# Shaping a nanobody against the bacterial UPF0234 protein DWI69_04820

The nanobody covers a largely acidic helix of DWI69_04820 that presents an exposed leucine, along with neighbouring loops and strands. Every structure here is modelled, and every verdict on binding is a prediction from those models, not a measurement.

Target sequence: MAAEFSFDVVSTFDRQEVLNAIDQVRRELVTRFDLKDSGSTIELDDKVIKLASASELTLDSVRDLLLGKAVRRKLSPKIFDYGEVEEATKGTVRQTVKLRQGLSPELAREIVKIVRDRCPKLKAQIQGDAVRVTGKVKDDLQSAMNAVREAEQAKDWAIPVQFDNYR

Starting nanobody: EVQLVESGGGLVQPGGSLRLSCAASGRTLDISEYGWFRQAPGKGRELVASITVPRGTTYYPDSVEGRFTISRDNAKRMVYLQMNSLRAEDTAVYYCAARPKGSRDPGEIYWGQGTQVTVSS

Computed backbone of the complex, before any changes:
Amino acid sequence: MAAEFSFDVVSTFDRQEVLNAIDQVRRELVTRFDLKDSGSTIELDDKVIKLASASELTLDSVRDLLLGKAVRRKLSPKIFDYGEVEEATKGTVRQTVKLRQGLSPELAREIVKIVRDRCPKLKAQIQGDAVRVTGKVKDDLQSAMNAVREAEQAKDWAIPVQFDNYR
Amino acid sequence: EVQLVESGGGLVQPGGSLRLSCAASGRTLDISEYGWFRQAPGKGRELVASITVPRGTTYYPDSVEGRFTISRDNAKRMVYLQMNSLRAEDTAVYYCAARPKGSRDPGEIYWGQGTQVTVSS
């Protein structure tokens, strides 16, 4: 019989839901009187959202639309890494928004330490951009999940965290 | 921390004019753009004019261009909206807005409390 259980600590998002949110933003851009002729655009290129608009204030309206549509589709606001606003021709502006995916090496190490400190019977190992937690008792794994959630709330990490790949 | 206080709203007939004022106080050296938004009943808040600091580049949506003019007086820390040839569809609460330098996340805008403009016969 298999004697061990496991789960992964990950940071992921559904790319199709990002595309769906962007499509909703685009539909609104063509109907708002203050935006329809402002040259406002939004495109997803790989894992980067590219925004453009006539002014910094109209660009802020585009960002607000993106955030609103994303939250309604249950995407975490923390996946959006807003770059600096860049000036372009005739006072127009552009902005790159990177999508955060995967645990950083620093956060992965922090999560390993939290699990080892709080749940000494478990193993925690970095695997790529995730942390795998392994143990012999399901209740110990639940305690590890609780410990990670408590740390997430206490430290307000910059990315969203999920548990996945249960075994 | 920036405070914005609007004034100059009121009732005006179609074809008339109004001048709105926005007094800015607090840490205004960090502001890179001022704007005027309006909100009609049942509608979202929409931009009608903006001006960059210090360059003074302006933006207007087509529906108000030629009728509305944004300006500022840096020494007095004032932002103005001159509204000419007013129409019934210009009826709204008008809000002064200020964007801090370096802002890049959604909703990093300072807002005034608004001033009512009503265009009616």

Residues are numbered sequentially along each chain, not by an antibody scheme. All mutations are in the binder, and each step is made on and compared with the current lead, the best design so far.

## CDR1 and CDR2 around target L57

Q: In step 1, binder G35 grazes target L57, R55 forms a salt bridge with target E87, and D105 rests on target Y82. Would G35A, R55K and D105S be worth adopting together?

A: No, predicted binding declines sharply. No reliable binding arrangement emerges, so the loss cannot be traced to any one mutation.

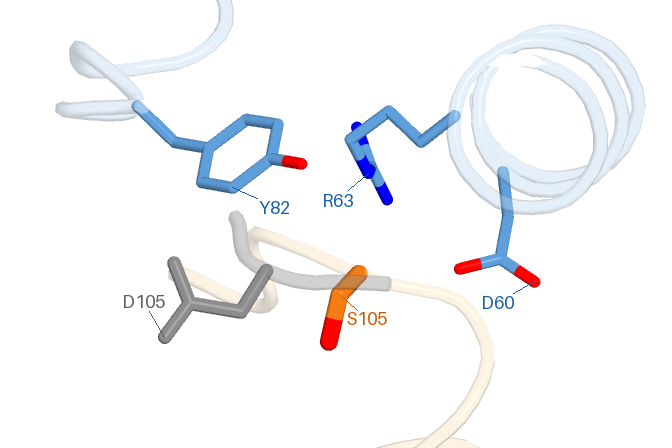
D105S overlaid on the earlier pose near target D60, R63 and Y82, with the old side chain gray, the new one orange and target residues blue. Throughout, dashed lines are the polar contacts of just the one model drawn; the description keeps to bonds found in a majority of the models.

Q: Binder E33 lies against target E56 and L57 and hydrogen-bonds to their backbone, despite sharing E56's charge. Would step 2, E33R, compromise the binder's hold?

A: Yes, severely, according to the prediction. The variant has no convincing pose. Reversing the charge looks attractive, but glutamate's fit against the backbone probably matters more.

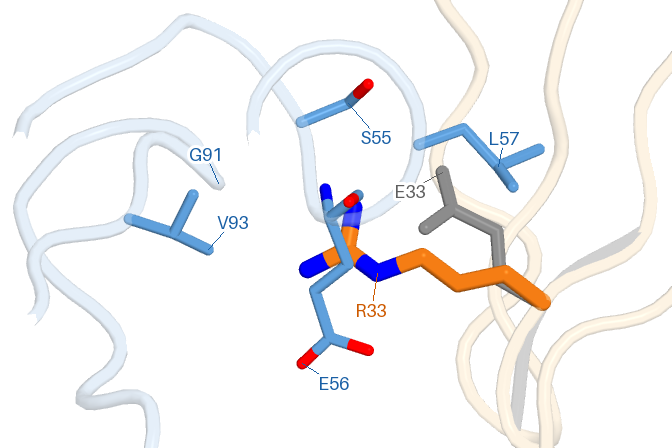
E33R overlaid on the earlier pose near target S55, E56 and L57.

Q: Binder Y59 hydrogen-bonds to the backbone of target D34 and touches target S38, A54 and T58, while P106 sits against target R63, L67 and Y82. Binder S50 skims target S55 and L57, and G107 skims target D60 and D64. How does step 3, with S50A, Y59L, P106H and G107E, bind by comparison?

A: It is predicted to bind far more weakly, and cannot be placed with confidence. Losing the tyrosine's hydrogen bond and adding an acid beside target aspartates are both plausible causes.

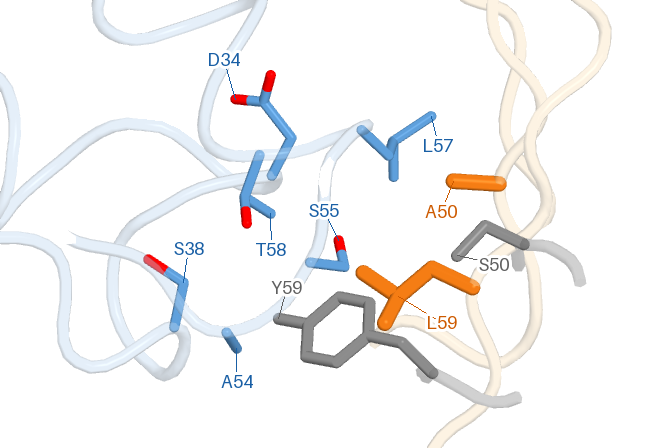
Y59L and S50A near target D34, S38, L57 and T58.

Q: Step 4 changes only binder S50, at the edge of target S55 and L57. Does S50F compromise binding?

A: Yes, computed binding falls steeply. No dependable complex forms in the model, perhaps because a phenyl ring needs more room than this site offers.

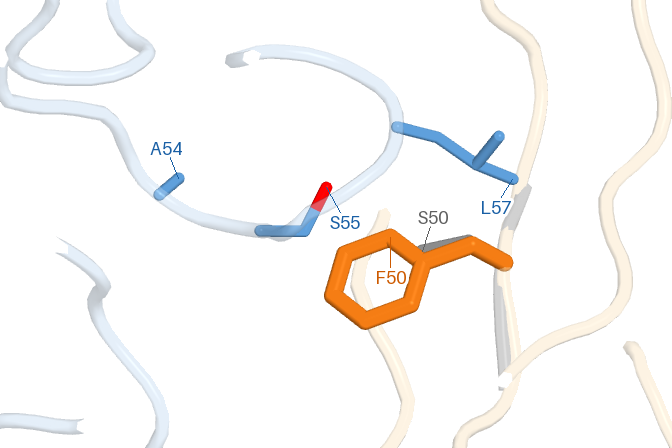
S50F overlaid on the earlier pose near target A54, S55 and L57.

## CDR3 along the helix and strands

Q: Binder R99 forms a salt bridge with target E56, D105 touches target Y82, and binder T57 and E108 make no lasting contact. What should step 5, with T57I, R99L, D105P and E108D, do to binding strength?

A: Probably nothing: the prediction is about level, and the starting design stays. L99 lies against target E56 and L57, P105 still meets target Y82, and I57 and D108 only brush the target. Binder R104 gains a salt bridge to target E84 while binder E46 loses its bridge to target R32, so gains and losses may cancel.

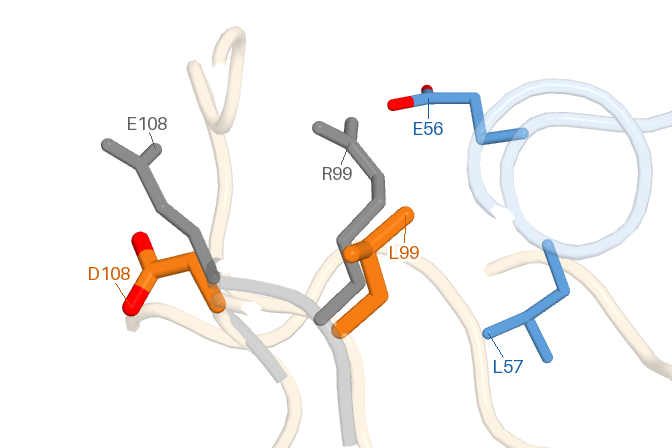
R99L and E108D with target E56 and L57.

Q: Binder S32 hydrogen-bonds to target E56, R99 pairs with that same glutamate, and P106 nestles against target R63, L67 and Y82. Step 6 is S32Y, R99Y and P106W: keep or toss?

A: Toss; predicted binding is much worse, with no credible pose. Bulky aromatics may crowd the helix, though their separate effects are unknown.

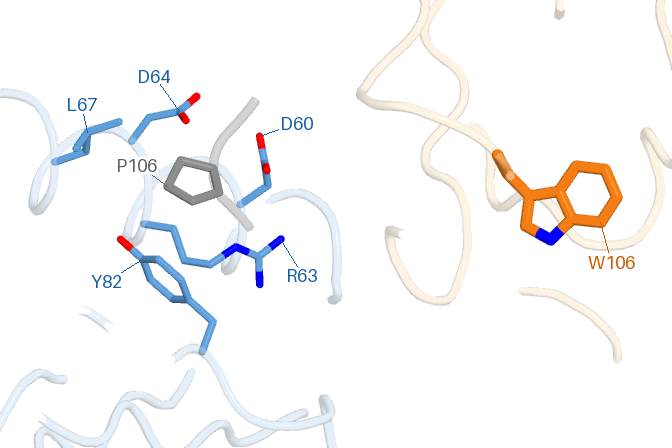
P106W overlaid on the earlier pose near target R63, D64, L67 and Y82.

Q: Binder S103 just reaches target V85. Would step 7, S103Y, be worth keeping?

A: No, modelled binding drops heavily and the binder's placement becomes uncertain. The slight original contact explains little, although the ring may not fit beside the strand.

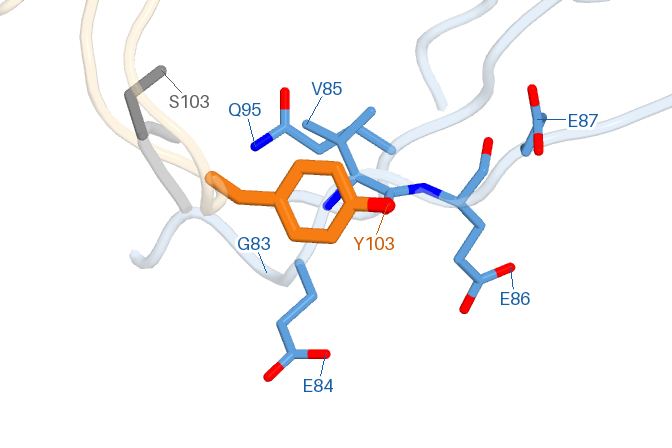
S103Y overlaid on the earlier pose near target E84, V85 and Q95.

Q: The backbone of binder R104 hydrogen-bonds to target R63 and Q95, and the residue lies along target Y82, G83 and E84. Binder R55, Y59 and S103 meet target E87, D34 and V85, respectively. Would step 8, with R55K, Y59P, S103W and R104W, loosen the hold?

A: Yes, the expected hold is far weaker, and no trustworthy pose remains. Proline may distort the binder's strand, and the tryptophans may be too bulky.

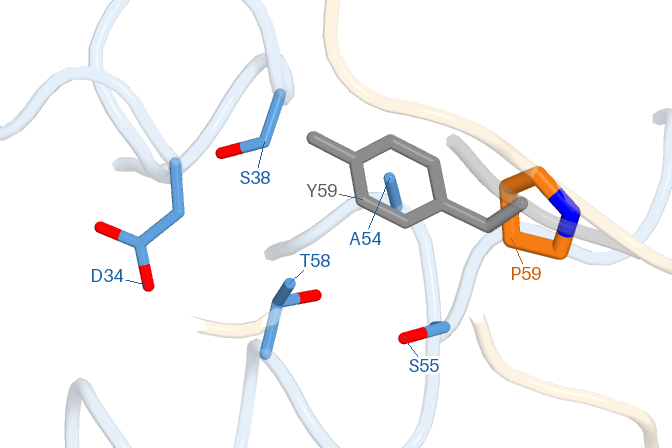
Y59P overlaid on the earlier pose near target D34, S38, A54 and T58.

Q: Binder D105 leans on target Y82, while binder L29, P54 and E108 have no consistent partner on the target. How does step 9, with L29F, P54A, D105A and E108G, compare?

A: It is predicted to bind more tightly and becomes the current lead, carrying all four mutations forward. A105 stays on target Y82, and the other new residues remain out of contact. Binder R99 gains a salt bridge to target D60 and touches target L57, while binder R55 loses its bridge to target E87. Shedding negative charge near an acidic surface may help, but no mutation is isolated.

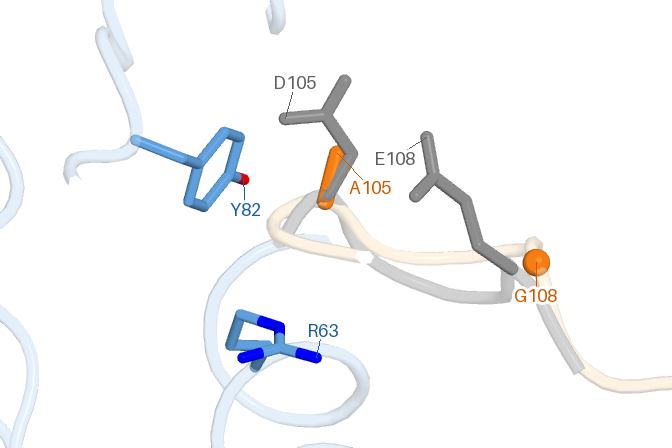
D105A and E108G with target R63 and Y82.

## The helix face and its rim

Q: Binder E33 still touches target L57 and hydrogen-bonds to its backbone. Does step 10, E33L, compromise binding?

A: Yes, the predicted loss is large, with no settled pose. Leucine's side chain cannot make that bond. Together with E33R, this suggests a need for glutamate's particular shape and polarity.

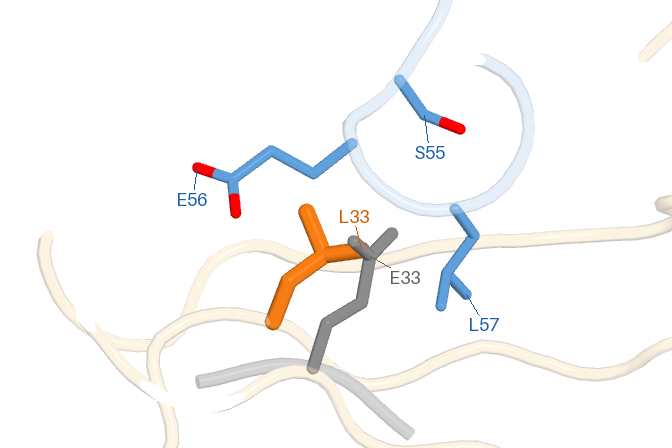
E33L near target S55, E56 and L57.

Q: Binder S32, G35 and G107 lightly touch target E56, L57 and D64, respectively, and A105 meets target Y82. What would you expect from step 11, with S32N, G35H, A105V and G107F?

A: Much weaker predicted binding, without a reliable complex. Replacing glycines with rings may keep the binder from approaching the helix.

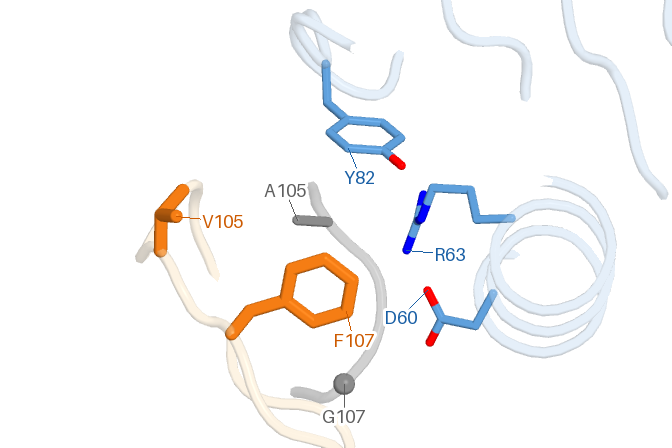
A105V and G107F overlaid on the earlier pose near target D60, R63 and Y82.

Q: Binder T57 has no stable contact with the target. Step 12 is T57I alone: keep or toss?

A: Either; computed binding hardly moves, and the current lead is unchanged. I57 grazes target K90 and G91, and binder R55 regains its bridge to target E87. These rim contacts apparently add little.

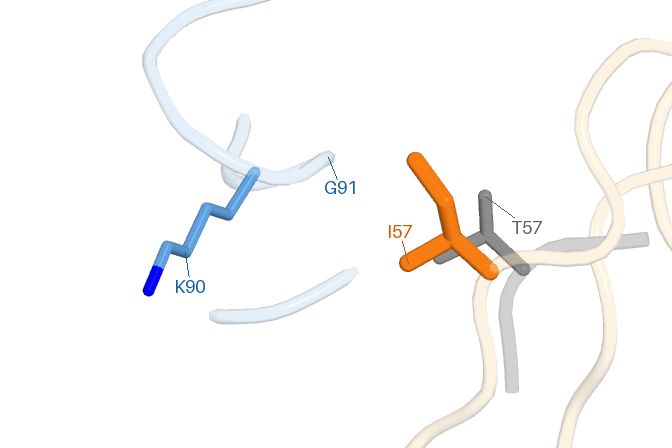
T57I near target K90 and G91.

Q: Binder G107 sits just within reach of target D64. Would step 13, G107I, be worth adopting?

A: No, predicted binding deteriorates greatly, leaving no convincing pose. Glycine probably allows a close approach or a loop turn that larger residues prevent, consistent with the variants containing G107E and G107F.

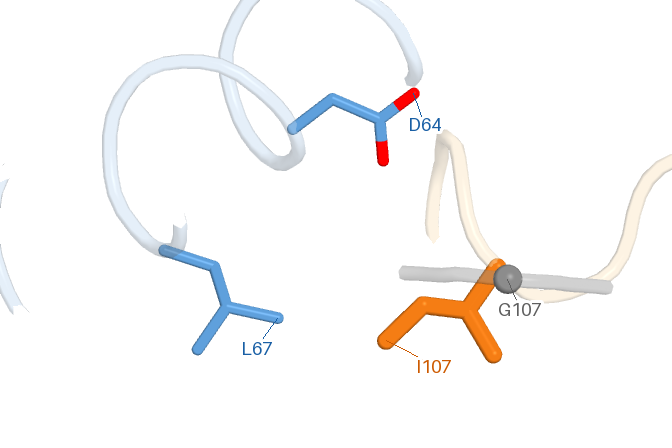
G107I overlaid on the earlier pose near target D64 and L67.

## CDR3 over target E56, L57 and Y82

Q: Binder R99 lies on target E56 and L57 and forms salt bridges with target E56 and D60, close to the positive target R63. Binder A105 touches target Y82, and binder V53 has no regular contact. Would step 14, with V53A, R99A and A105P, compromise the hold?

A: Yes, the modelled hold weakens. A99 scarcely reaches target E56 and L57, and binder P106 loses contact with target R63. Alanine may leave the site underfilled, though the new proline could also contribute.

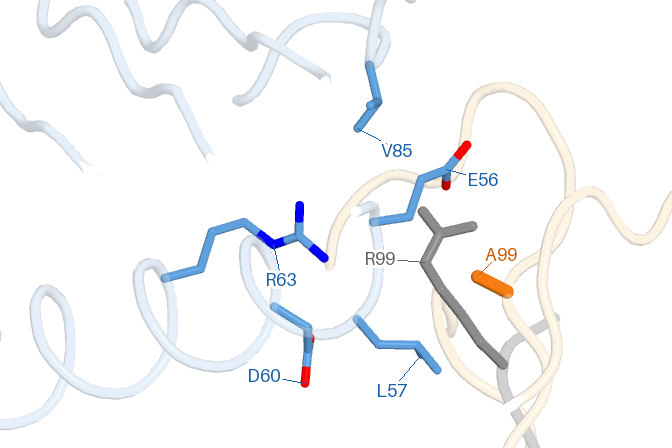
R99A near target E56, L57, D60 and R63.

Q: Step 15 changes only binder R99, with its salt bridges to target E56 and D60. How does the R99L variant bind compared with the current lead?

A: More tightly, by prediction, so R99L is carried forward. Leucine keeps the contact with target E56 and L57, and binder I109 now reaches target L57 too. Nonpolar packing without repulsion from target R63 seems to outweigh the lost bridges. Step 5 included R99L with no net gain, so context probably matters.

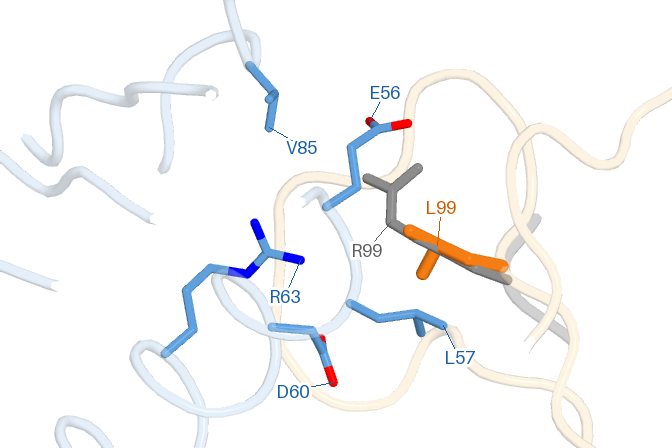
R99L near target E56, L57, D60 and R63.

Q: Binder L99 covers target E56 and L57, A105 meets target Y82, and binder A54 makes no lasting contact. Does step 16, with A54P, L99R and A105D, compromise binding?

A: Yes, predicted binding is far worse. R99 recovers its salt bridges but again sits near target R63, while D105 only skims target D60, R63 and Y82. Like charges and looser packing may share the blame.

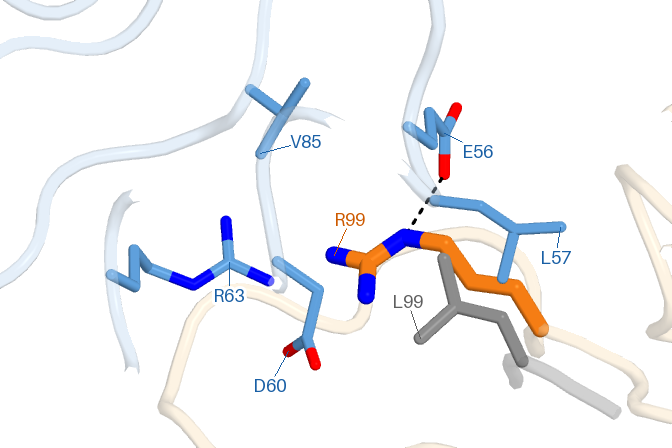
L99R near target E56, L57, D60 and R63.

Q: Binder A105 rests on target Y82, while binder V53 and T57 lack steady partners. What would you expect step 17, with V53A, T57I and A105R, to do to binding?

A: Strengthen it, the prediction says, and this variant becomes the current lead. I57 settles against target G91, R105 lies on target Y82, and A53 stays out of contact. Arginine may suit the acidic surroundings, although it shows no salt bridge. T57I alone was neutral earlier, and the credit goes to the combination.

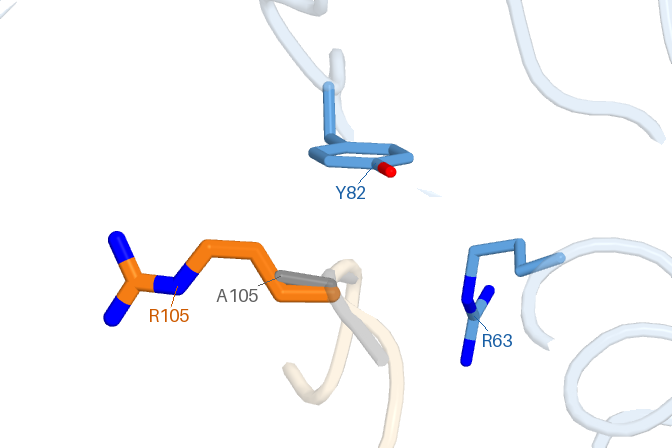
A105R near target R63 and Y82.

Q: Binder R105 now touches target Y82, L99 covers target E56 and L57, and binder A54 has no steady contact. Step 18 is A54P, L99R and R105D: keep or toss?

A: Toss; computed binding worsens greatly, and no reliable pose is found. As in step 16, restoring these starting residues together is costly, though the share of each is unknown.

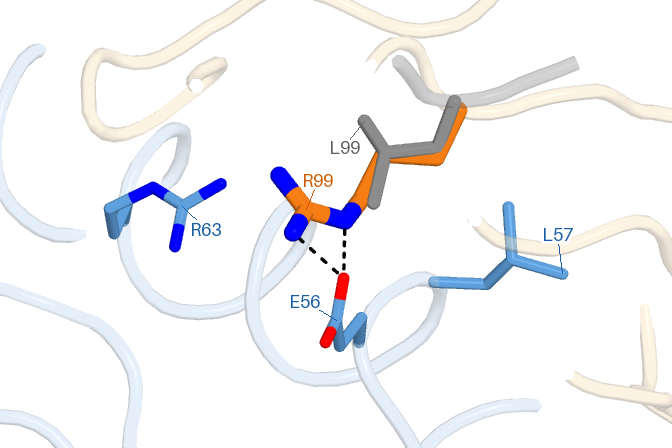
L99R near target E56, L57 and R63.

## The whole interface

The best design comes from step 17 and carries L29F, V53A, P54A, T57I, R99L, D105R and E108G. It is predicted to bind far better than the start, with a confidently modelled interface.

Final nanobody: EVQLVESGGGLVQPGGSLRLSCAASGRTFDISEYGWFRQAPGKGRELVASITAARGITYYPDSVEGRFTISRDNAKRMVYLQMNSLRAEDTAVYYCAALPKGSRRPGGIYWGQGTQVTVSS

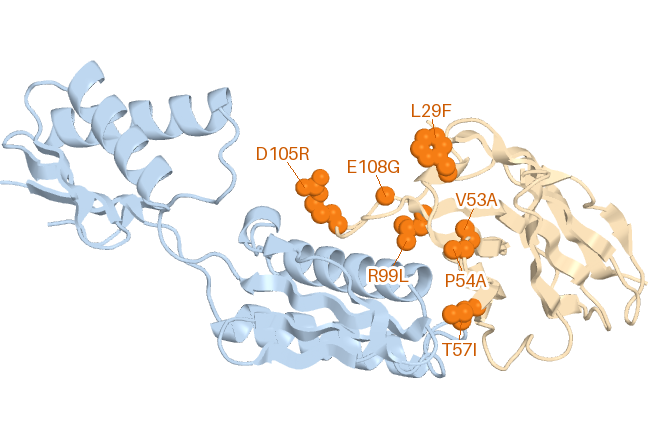
The final complex, with the target pale blue, the binder pale orange and side chains that differ from the start as orange spheres.

The predictions favor nonpolar cover for target L57, supplied by binder F37, L47, L99 and I109, with leucine preferred over arginine at 99. Beside it, they favor glutamate at binder 33, hydrogen-bonding to the start of the helix. Binder Y59 against target D34, R104 along the strand near target Y82, and P106 against target R63 and L67 also appear to carry the interface, although each was changed only alongside other mutations.

With similar caution, the predictions favor alanine or arginine over aspartate at binder 105, and less negative charge in CDR3. They argue against replacing binder G107, putting aromatic rings at binder 50 or 103, or assuming that a lightly touching residue has room to grow.